# Exploring a nanobody interface with a DUF2258 protein

The target is a DUF2258 domain-containing protein from Nitrososphaerota, and the sequence used here may cover just one domain. Its binding site is mostly helical, combining positively charged side chains with nonpolar surface and a short loop.

Target sequence: MPKLQTGTVIVGYYATKIRRALFAQNRELLKTGQLEASEVARAAGELNQKLYTALVEKLVLSKGDIVRVEIEYTVENSKIIWNFDSLKVGVYRRVDPDTVEAALKAIRQEKLQVEANG

Starting binder, a 117-residue nanobody: QVQLQESGGGLVQPGGSLRLSCAASGSIFSIEAAGWYRQAPGKQREPVAISEDEDNQSYAEPVKGRFTISRDNAQNKVYLQMNSLKPEDTAVYYCWLLGFNSDEISWGQGTQVTVSS

Modelled complex:
Amino acid sequence: MPKLQTGTVIVGYYATKIRRALFAQNRELLKTGQLEASEVARAAGELNQKLYTALVEKLVLSKGDIVRVEIEYTVENSKIIWNFDSLKVGVYRRVDPDTVEAALKAIRQEKLQVEANG
Amino acid sequence: QVQLQESGGGLVQPGGSLRLSCAASGSIFSIEAAGWYRQAPGKQREPVAISEDEDNQSYAEPVKGRFTISRDNAQNKVYLQMNSLKPEDTAVYYCWLLGFNSDEISWGQGTQVTVSS
Repeated sequence: MPKLQTGTVIVGYYATKIRRALFAQNRELLKTGQLEASEVARAAGELNQKLYTALVEKLVLSKGDIVRVEIEYTVENSKIIWNFDSLKVGVYRRVDPDTVEAALKAIRQEKLQVEANG
Repeated sequence: QVQLQESGGGLVQPGGSLRLSCAASGSIFSIEAAGWYRQAPGKQREPVAISEDEDNQSYAEPVKGRFTISRDNAQNKVYLQMNSLKPEDTAVYYCWLLGFNSDEISWGQGTQVTVSS
């Protein structure tokens, strides 16, 4: 069963990554005419719209947040059929920059103490 | 709305060359995917060439090695260079493209290519 995987991608780019992956995975069917370019675009749009609802509307992710998407599908009668029961989404949010800076300041204080003791 | 305008079709002798051009107008920011289909009288529409992205292209077997798809992303244009043309290449050629953040393919009106002595 074919599986679409985006790998690590920012929320601002997941839809483009899915469209590109779906075209690339179906290259042989596209070049023989067994699958139309319009059907690949339609199927990618279907998945991307459902993901928009989950990622942007419900989870309220920002465009710089990170996602990973995996989903299985079949191609039957020249149509792409998603297996939404197989959909897996990993979501990774940015640590607040001020929190990161605070941790870095702690490292700088440790270095000064080591140099003074040495 | 994106509108596509094809040009470069015409009558050519066997063994000749033509270059088809497809220009996008309207609100398009960039091309994600693009391609060419053709349809001969009484036959089903068939793929010719596909540019899946800037770095990857695929060709139908009957045209592989003779046709080259290319794009100019800055001008939102797609081209089809057709060399060593055969009578079997006679068809109406349609360009299509999928723009950035679009769920719909835009289609051209078609340009006639006739290969005959």

Numbering is sequential along each chain, with no antibody scheme. All structures and outcomes here come from computational prediction, not from laboratory measurement. Each candidate is compared with the baseline, the best design up to that point.

## Q57L

What does leucine do in place of the binder's Gln57, a CDR2 residue with no consistent target contact?

The candidate is predicted to bind more tightly and becomes the baseline. Leu57 finds no lasting partner either, and framework Tyr37 stops packing against the target's Glu36. The contacts leave this gain unexplained.

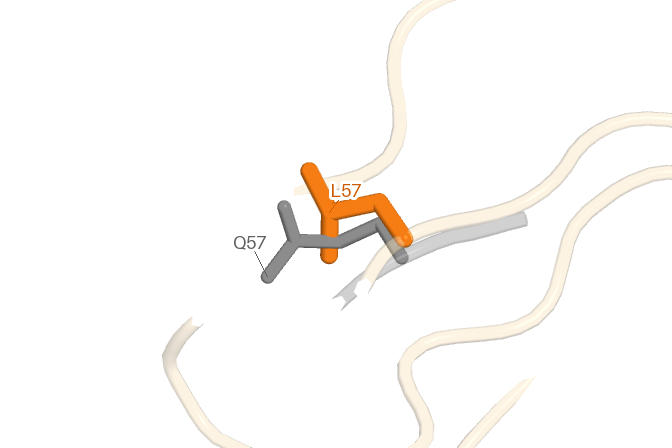
Q57L has no target residue near enough to draw; close-ups show old side chains in gray, new ones in orange and target residues in blue. Here and below, any dashes link polar atoms that lie close in one sampled model; the text follows the consensus of the predictions, so the two can differ.

## E54D

CDR2's Glu54 only grazes the target's Arg20 in this baseline. Does it matter if the acid is one carbon shorter?

Predicted binding is far weaker, so Glu54 stays. The candidate has no reliable binding pose, and such a faint original contact hardly accounts for the loss.

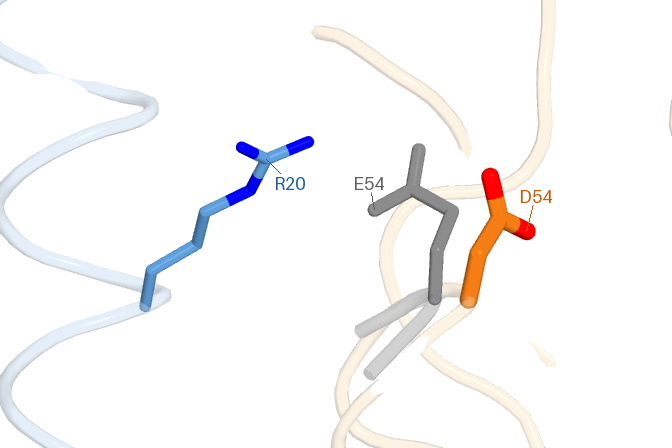
E54D beside the target's Arg20.

## A33L/L98G

Ala33 in CDR1 rests against the target's Phe23, while Leu98 in CDR3 touches both Phe23 and Ala41. What happens when the first grows and the second loses its side chain?

This pair is predicted to bind much more weakly and is dropped. No dependable pose emerges. Glycine may leave a hole over the nonpolar patch and loosen CDR3, but the two replacements cannot be judged separately.

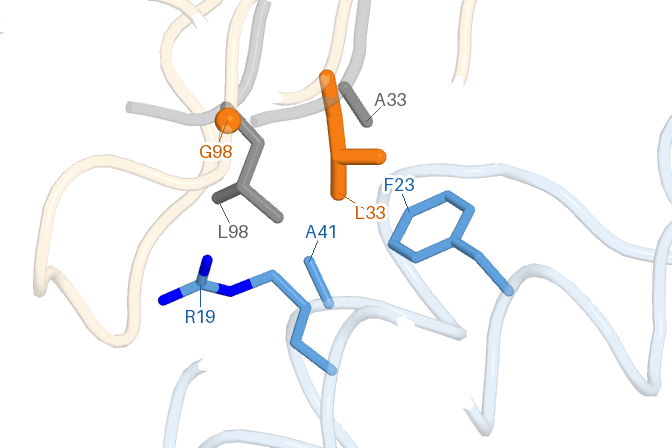
A33L/L98G with the target's Arg19, Phe23 and Ala41.

## N56T/F100H

Asn56 in CDR2 brushes the target's Arg27, and Phe100 in CDR3 lies against its Thr16. How do threonine and a smaller, more polar ring fare?

Together they are predicted to bind more tightly, and both enter the baseline. Thr56 still just skims Arg27, His100 lightly touches Thr16 and Arg19, and the binder's Ala33 loses its packing on Phe23. Nothing in these contacts explains the improvement or credits either replacement.

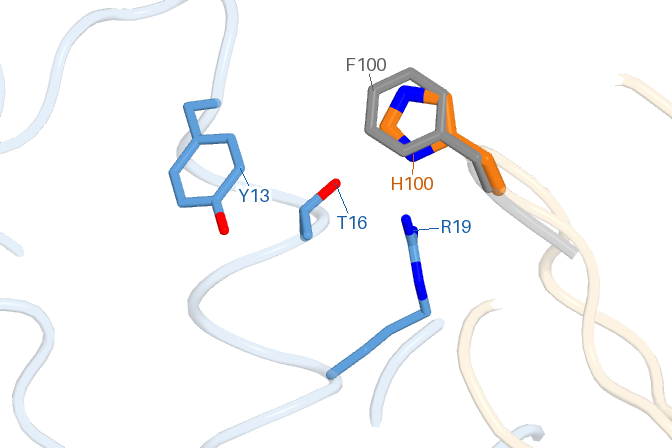
F100H near the target's Tyr13, Thr16 and Arg19.

## E54D on the updated baseline

The binder's Glu54 now has no persistent target contact. How does aspartate compare in this setting?

Again the candidate is predicted to bind far more weakly, and it is rejected. Asp54 just reaches the target's Arg27. Binder residues Ala33 and Thr56 gain packing, while Ser58 loses Arg27 and Trp96 loses Phe23. Two large losses at so lightly engaged a position suggest an indirect effect, perhaps on the shape of CDR2.

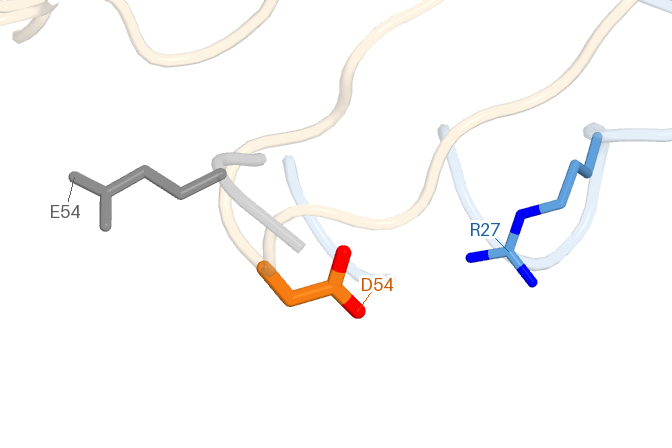
E54D near the target's Arg27, with the old binder overlaid on the new pose.

## A33I

The binder's Ala33 now makes only glancing contact with the target's Phe23. What does a larger, branched side chain do here?

Tighter binding is predicted, and Ile33 joins the baseline. It packs against Phe23, while CDR3's Asp103 gains a salt bridge to the target's Arg19. Isoleucine probably fills space beside the aromatic ring that alanine leaves open. Leucine here was tried only alongside L98G, so that result says little against added bulk.

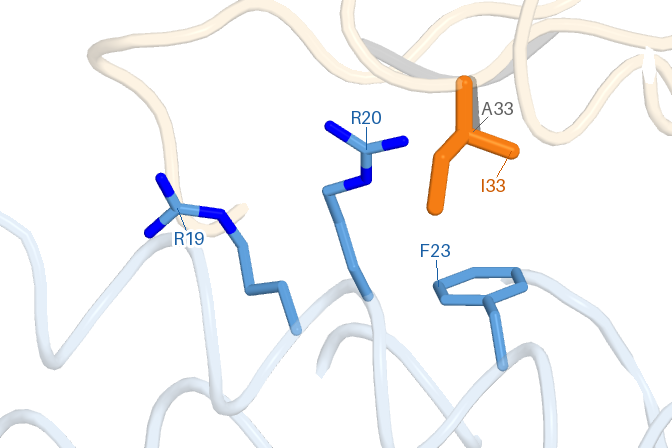
A33I among the target's Arg19, Arg20 and Phe23.

## Y59D

Tyr59 in CDR2 lies at the edge of contact with the target's Lys31. What comes of putting an acid there?

Modelled binding becomes much weaker, and Tyr59 is kept. Asp59 remains marginal to Lys31 and forms no salt bridge, although the binder's Ile33 and Glu52 gain packing on Arg19 and Ala24, respectively. The contacts offer no clear cause; the tyrosine may support the nanobody's own structure.

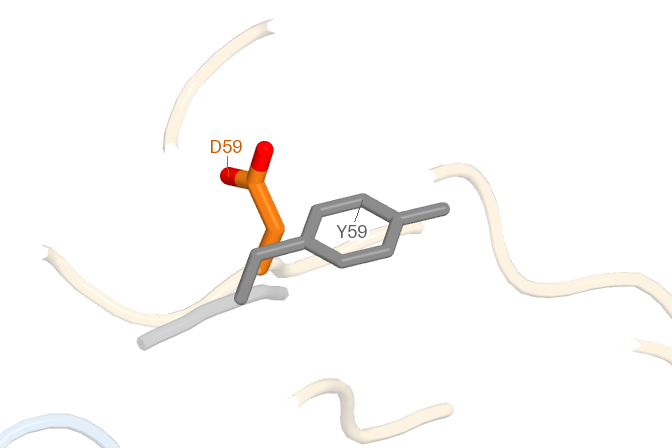
Y59D, with no target residue close enough to show.

## E52Y/D103L

CDR2's Glu52 packs against the target's Arg27 and forms a salt bridge with it. CDR3's Asp103 pairs with Arg19 and sits against Gly45. How does the binder respond when both become uncharged?

It is predicted to bind more weakly, so the baseline stands. Tyr52 packs on Phe23 and Arg27, Leu103 only skims Ala41, Gly45 and Gln49, and the binder's Ser58 loses Arg27. The new packing may not repay the loss of two salt bridges, though each replacement's share is unknown.

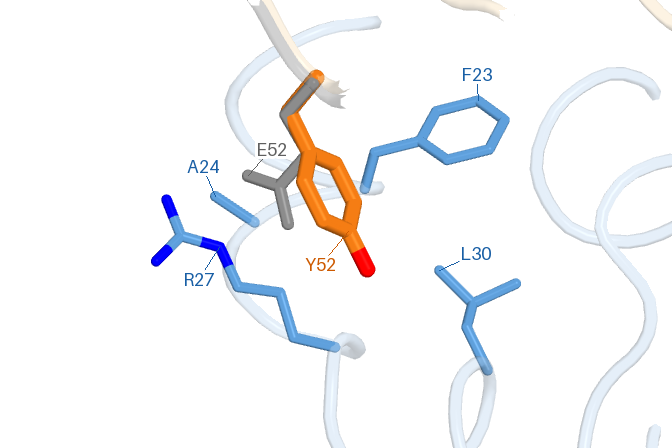
E52Y with the target's Phe23, Ala24, Arg27 and Leu30.

## E32K/I50T

Glu32 in CDR1 makes a hydrogen bond to the target's Thr16 and a salt bridge to Arg19, while Ile50 in CDR2 packs against Leu30. What follows from reversing the charge of one and making the other smaller and polar?

The prediction is weaker binding, and neither replacement is kept. The pose shifts: Lys32 lies against the like-charged Arg19, Thr50 meets Ala37, and the binder's Glu52 and Ser58 stop packing on Arg27. Repulsion and the lost Leu30 contact could both contribute.

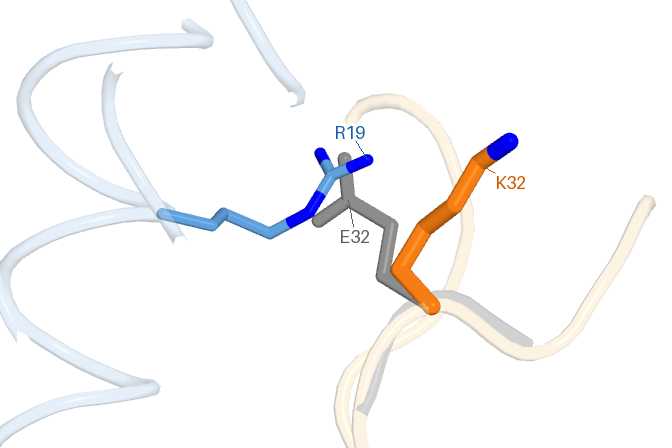
E32K by the target's Arg19, with the old binder superimposed on the new pose.

## E32L/H100F

The binder's Glu32 bonds to the target's Thr16 and Arg19, and His100 grazes the same two residues. What if both positions turn hydrophobic?

Predicted binding is about the same, leaving the baseline in place. Leu32 packs on Thr16, Arg19 and Arg20, and Phe100 on Tyr13 and Thr16. New backbone hydrogen bonds link Phe100 and the binder's Ser102 to Arg19, and its Glu52 to Arg20. These additions plausibly offset Glu32's lost polar contacts.

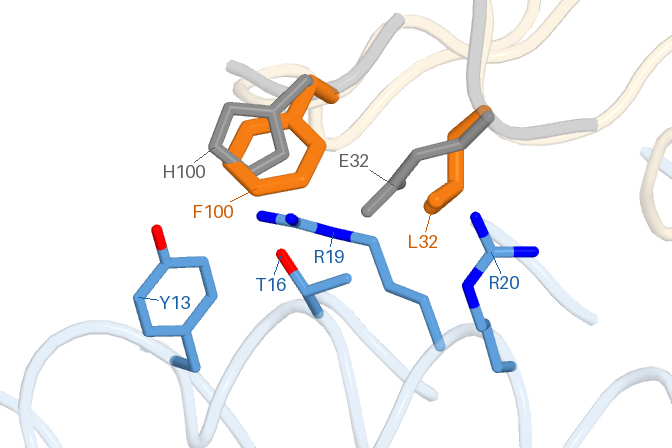
E32L/H100F with the target's Tyr13, Thr16, Arg19 and Arg20.

## S58T/I105V

Ser58 in CDR2 touches the target's Arg27 and Lys31, and Ile105 in CDR3 covers Ala37, Ser38 and Ala41. What is the effect of adding a methyl group to the first and removing one from the second?

The candidate is predicted to bind about as tightly as the baseline and is not adopted. Thr58 keeps both partners, while Val105 retains only Ser38. Either the lost packing matters little or threonine compensates for it.

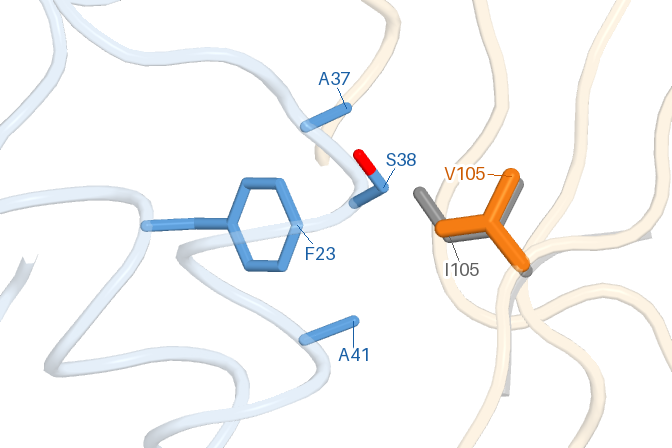
I105V with the target's Phe23, Ala37, Ser38 and Ala41.

## S58T

What does threonine do on its own in place of the binder's Ser58, against the target's Arg27 and Lys31?

There is no real change in predicted binding, so serine remains. Thr58 touches the same residues, though the binder's Glu52 loses its packing on Arg27. Either small hydroxyl side chain seems to fit, which suggests that I105V is also roughly neutral.

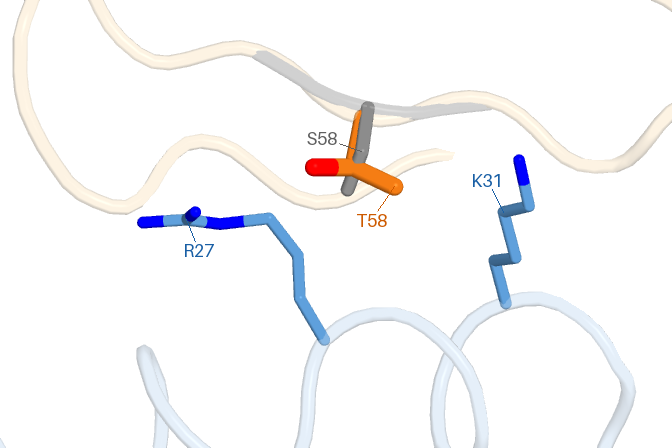
S58T beside the target's Arg27 and Lys31.

## D103S

The binder's Asp103 pairs with the target's Arg19 and rests on Gly45. How does a small, neutral serine compare?

Binding is expected to stay roughly level, and the baseline is unchanged. Ser103 gives up both contacts and merely brushes Ala41. The salt bridge apparently adds little, perhaps because water competes for those charges.

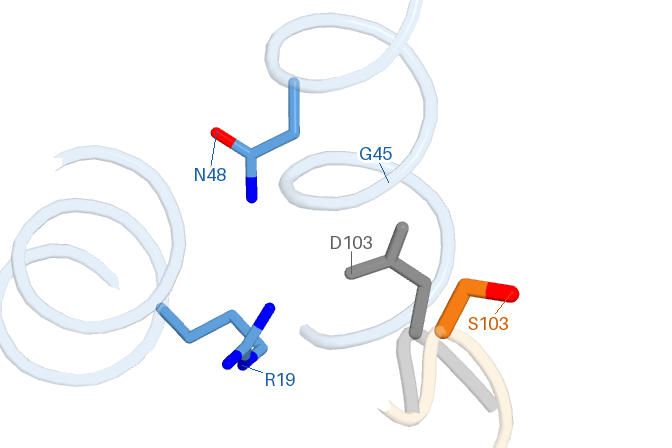
D103S with the target's Arg19, Gly45 and Asn48.

## E52Q/L98D

The binder's Glu52 pairs with the target's Arg27, and Leu98 now packs against Arg19, Phe23 and Ala41. What happens when position 52 loses a negative charge and position 98 gains one?

This candidate is predicted to bind far more weakly and is discarded. It has no trustworthy pose. Burying an acid against Phe23 and Ala41 would probably be costly, and both candidates that replace Leu98 fare very poorly. Each carries a second replacement, however, so the cause remains uncertain.

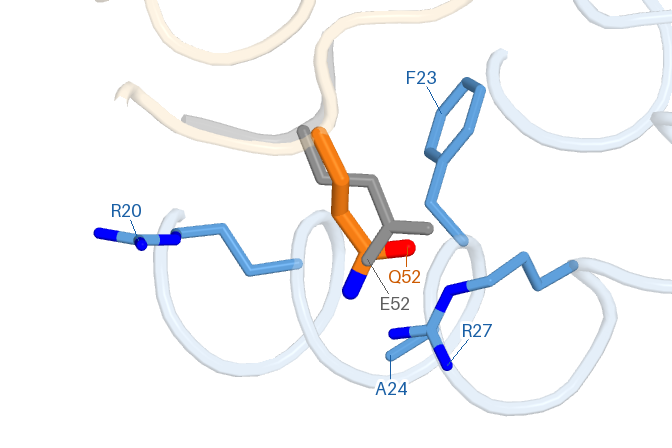
E52Q with the target's Arg20, Phe23, Ala24 and Arg27, the variant placed on the earlier design's pose.

## E32K

How does lysine alone perform in place of the binder's Glu32, the partner of the target's Thr16 and Arg19?

Much weaker binding is predicted, and Glu32 stays. Lys32 loses the hydrogen bond and salt bridge, making only faint contact with Thr16 and Arg20. Since leucine is tolerated here alongside H100F, the likely problem is a positive charge near two arginines, with no packing to make up for the lost bonds.

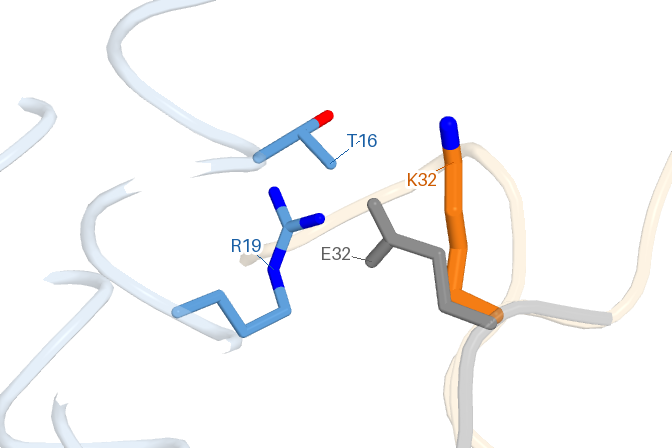
E32K near the target's Thr16 and Arg19.

## E52I

What does a branched hydrocarbon do in place of the binder's Glu52, which packs and pairs with the target's Arg27?

The computed binding holds about steady, and the replacement is not carried forward. Ile52 packs on Arg20, Phe23 and Ala24 and makes a backbone hydrogen bond with Arg20. The binder's Glu32 and Ile33 also gain contacts with Arg20, while Ser58 loses Arg27 and Lys31. One set of interactions appears to substitute for another.

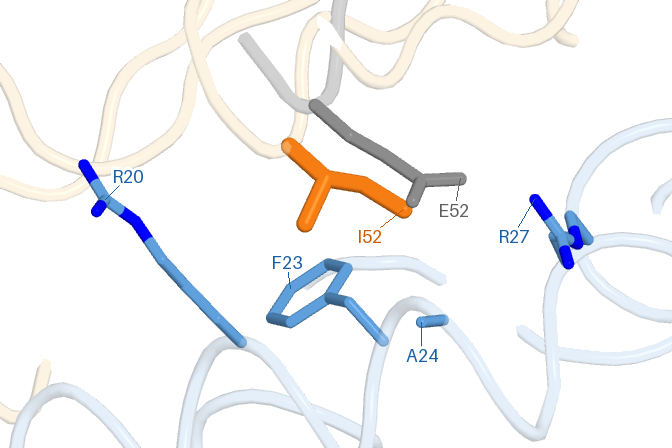
E52I among the target's Arg20, Phe23, Ala24 and Arg27.

## E52M

And what about flexible methionine in place of that same Glu52, opposite the target's Arg27?

This design is predicted to bind more weakly, so glutamate is retained. Met52 packs on Phe23, Ala24 and Arg27, and the binder's Ser58 loses Lys31. Methionine gives up the salt bridge without gaining the Arg20 contacts seen with isoleucine, which may explain the difference.

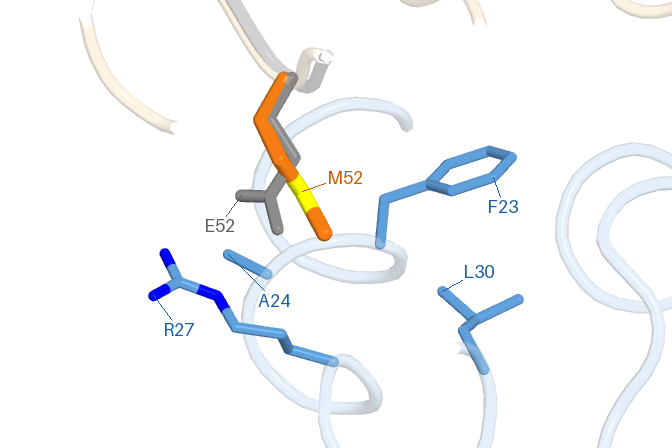
E52M with the target's Phe23, Ala24, Arg27 and Leu30.

## D103R

The binder's Asp103 lies against the target's Gly45 and pairs with Arg19. What does reversing this charge do?

Predicted binding is essentially unchanged, and Asp103 stays. Arg103 packs on Gly45 and Gln49 and hydrogen-bonds to Gln49. Its long side chain can apparently find another partner instead of confronting Arg19. Together with the serine result, this suggests a permissive position.

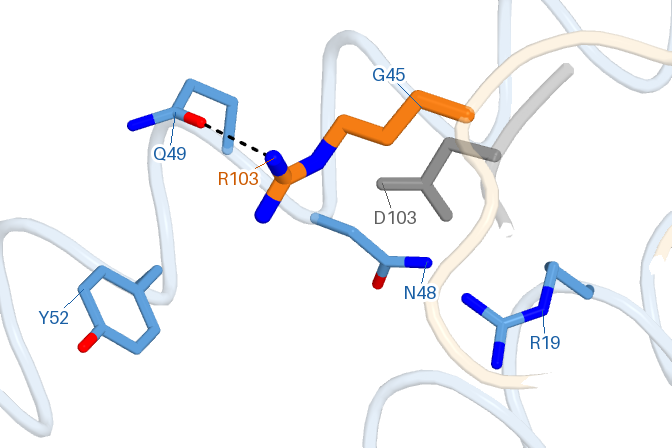
D103R with the target's Arg19, Gly45, Asn48, Gln49 and Tyr52.

## The resulting design

The best design carries A33I/N56T/Q57L/F100H. It is predicted to bind far more tightly than the starting nanobody, with a confidently modelled interface.

Final sequence: QVQLQESGGGLVQPGGSLRLSCAASGSIFSIEIAGWYRQAPGKQREPVAISEDEDTLSYAEPVKGRFTISRDNAQNKVYLQMNSLKPEDTAVYYCWLLGHNSDEISWGQGTQVTVSS

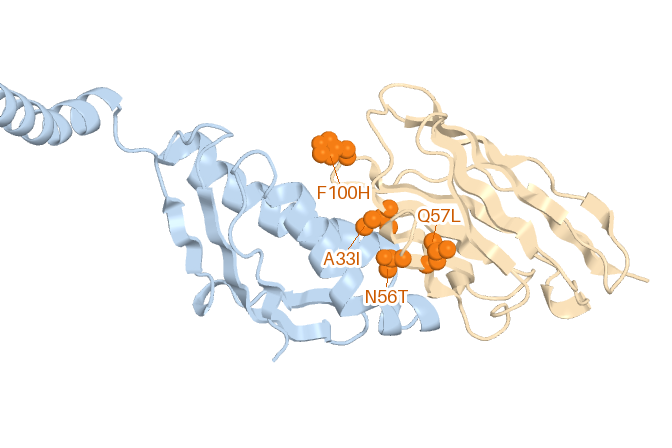
The final complex, with the target pale blue, the binder pale orange and the side chains that differ from the start as orange spheres.

## What this target wants from a binder

The predictions favor hydrophobic cover over the target's Phe23, Ala37 and Ala41, supplied by the binder's Ile33, Trp96, Leu98 and Ile105. Isoleucine at 33 has the clearest support, and valine seems acceptable at 105. Trp96 is untested, and the case for Leu98 and for Ile50, against the target's Leu30, rests on paired replacements.

Around that patch, the predictions favor acids facing the target's arginines: Glu32 with Arg19, and Glu52 with Arg27. Hydrophobic substitutes can break even when new contacts compensate, as with E52I or E32L/H100F. Binder position 58 accepts serine or threonine, and 103 accepts aspartate, serine or arginine.

They also favor keeping the binder's Leu57 and the Thr56/His100 pair, along with Glu54 and Tyr59, although direct contacts explain little about any of them. The replacements to avoid are lysine at 32, methionine at 52, aspartate at 54 or 59 and, less certainly, glycine or aspartate at 98.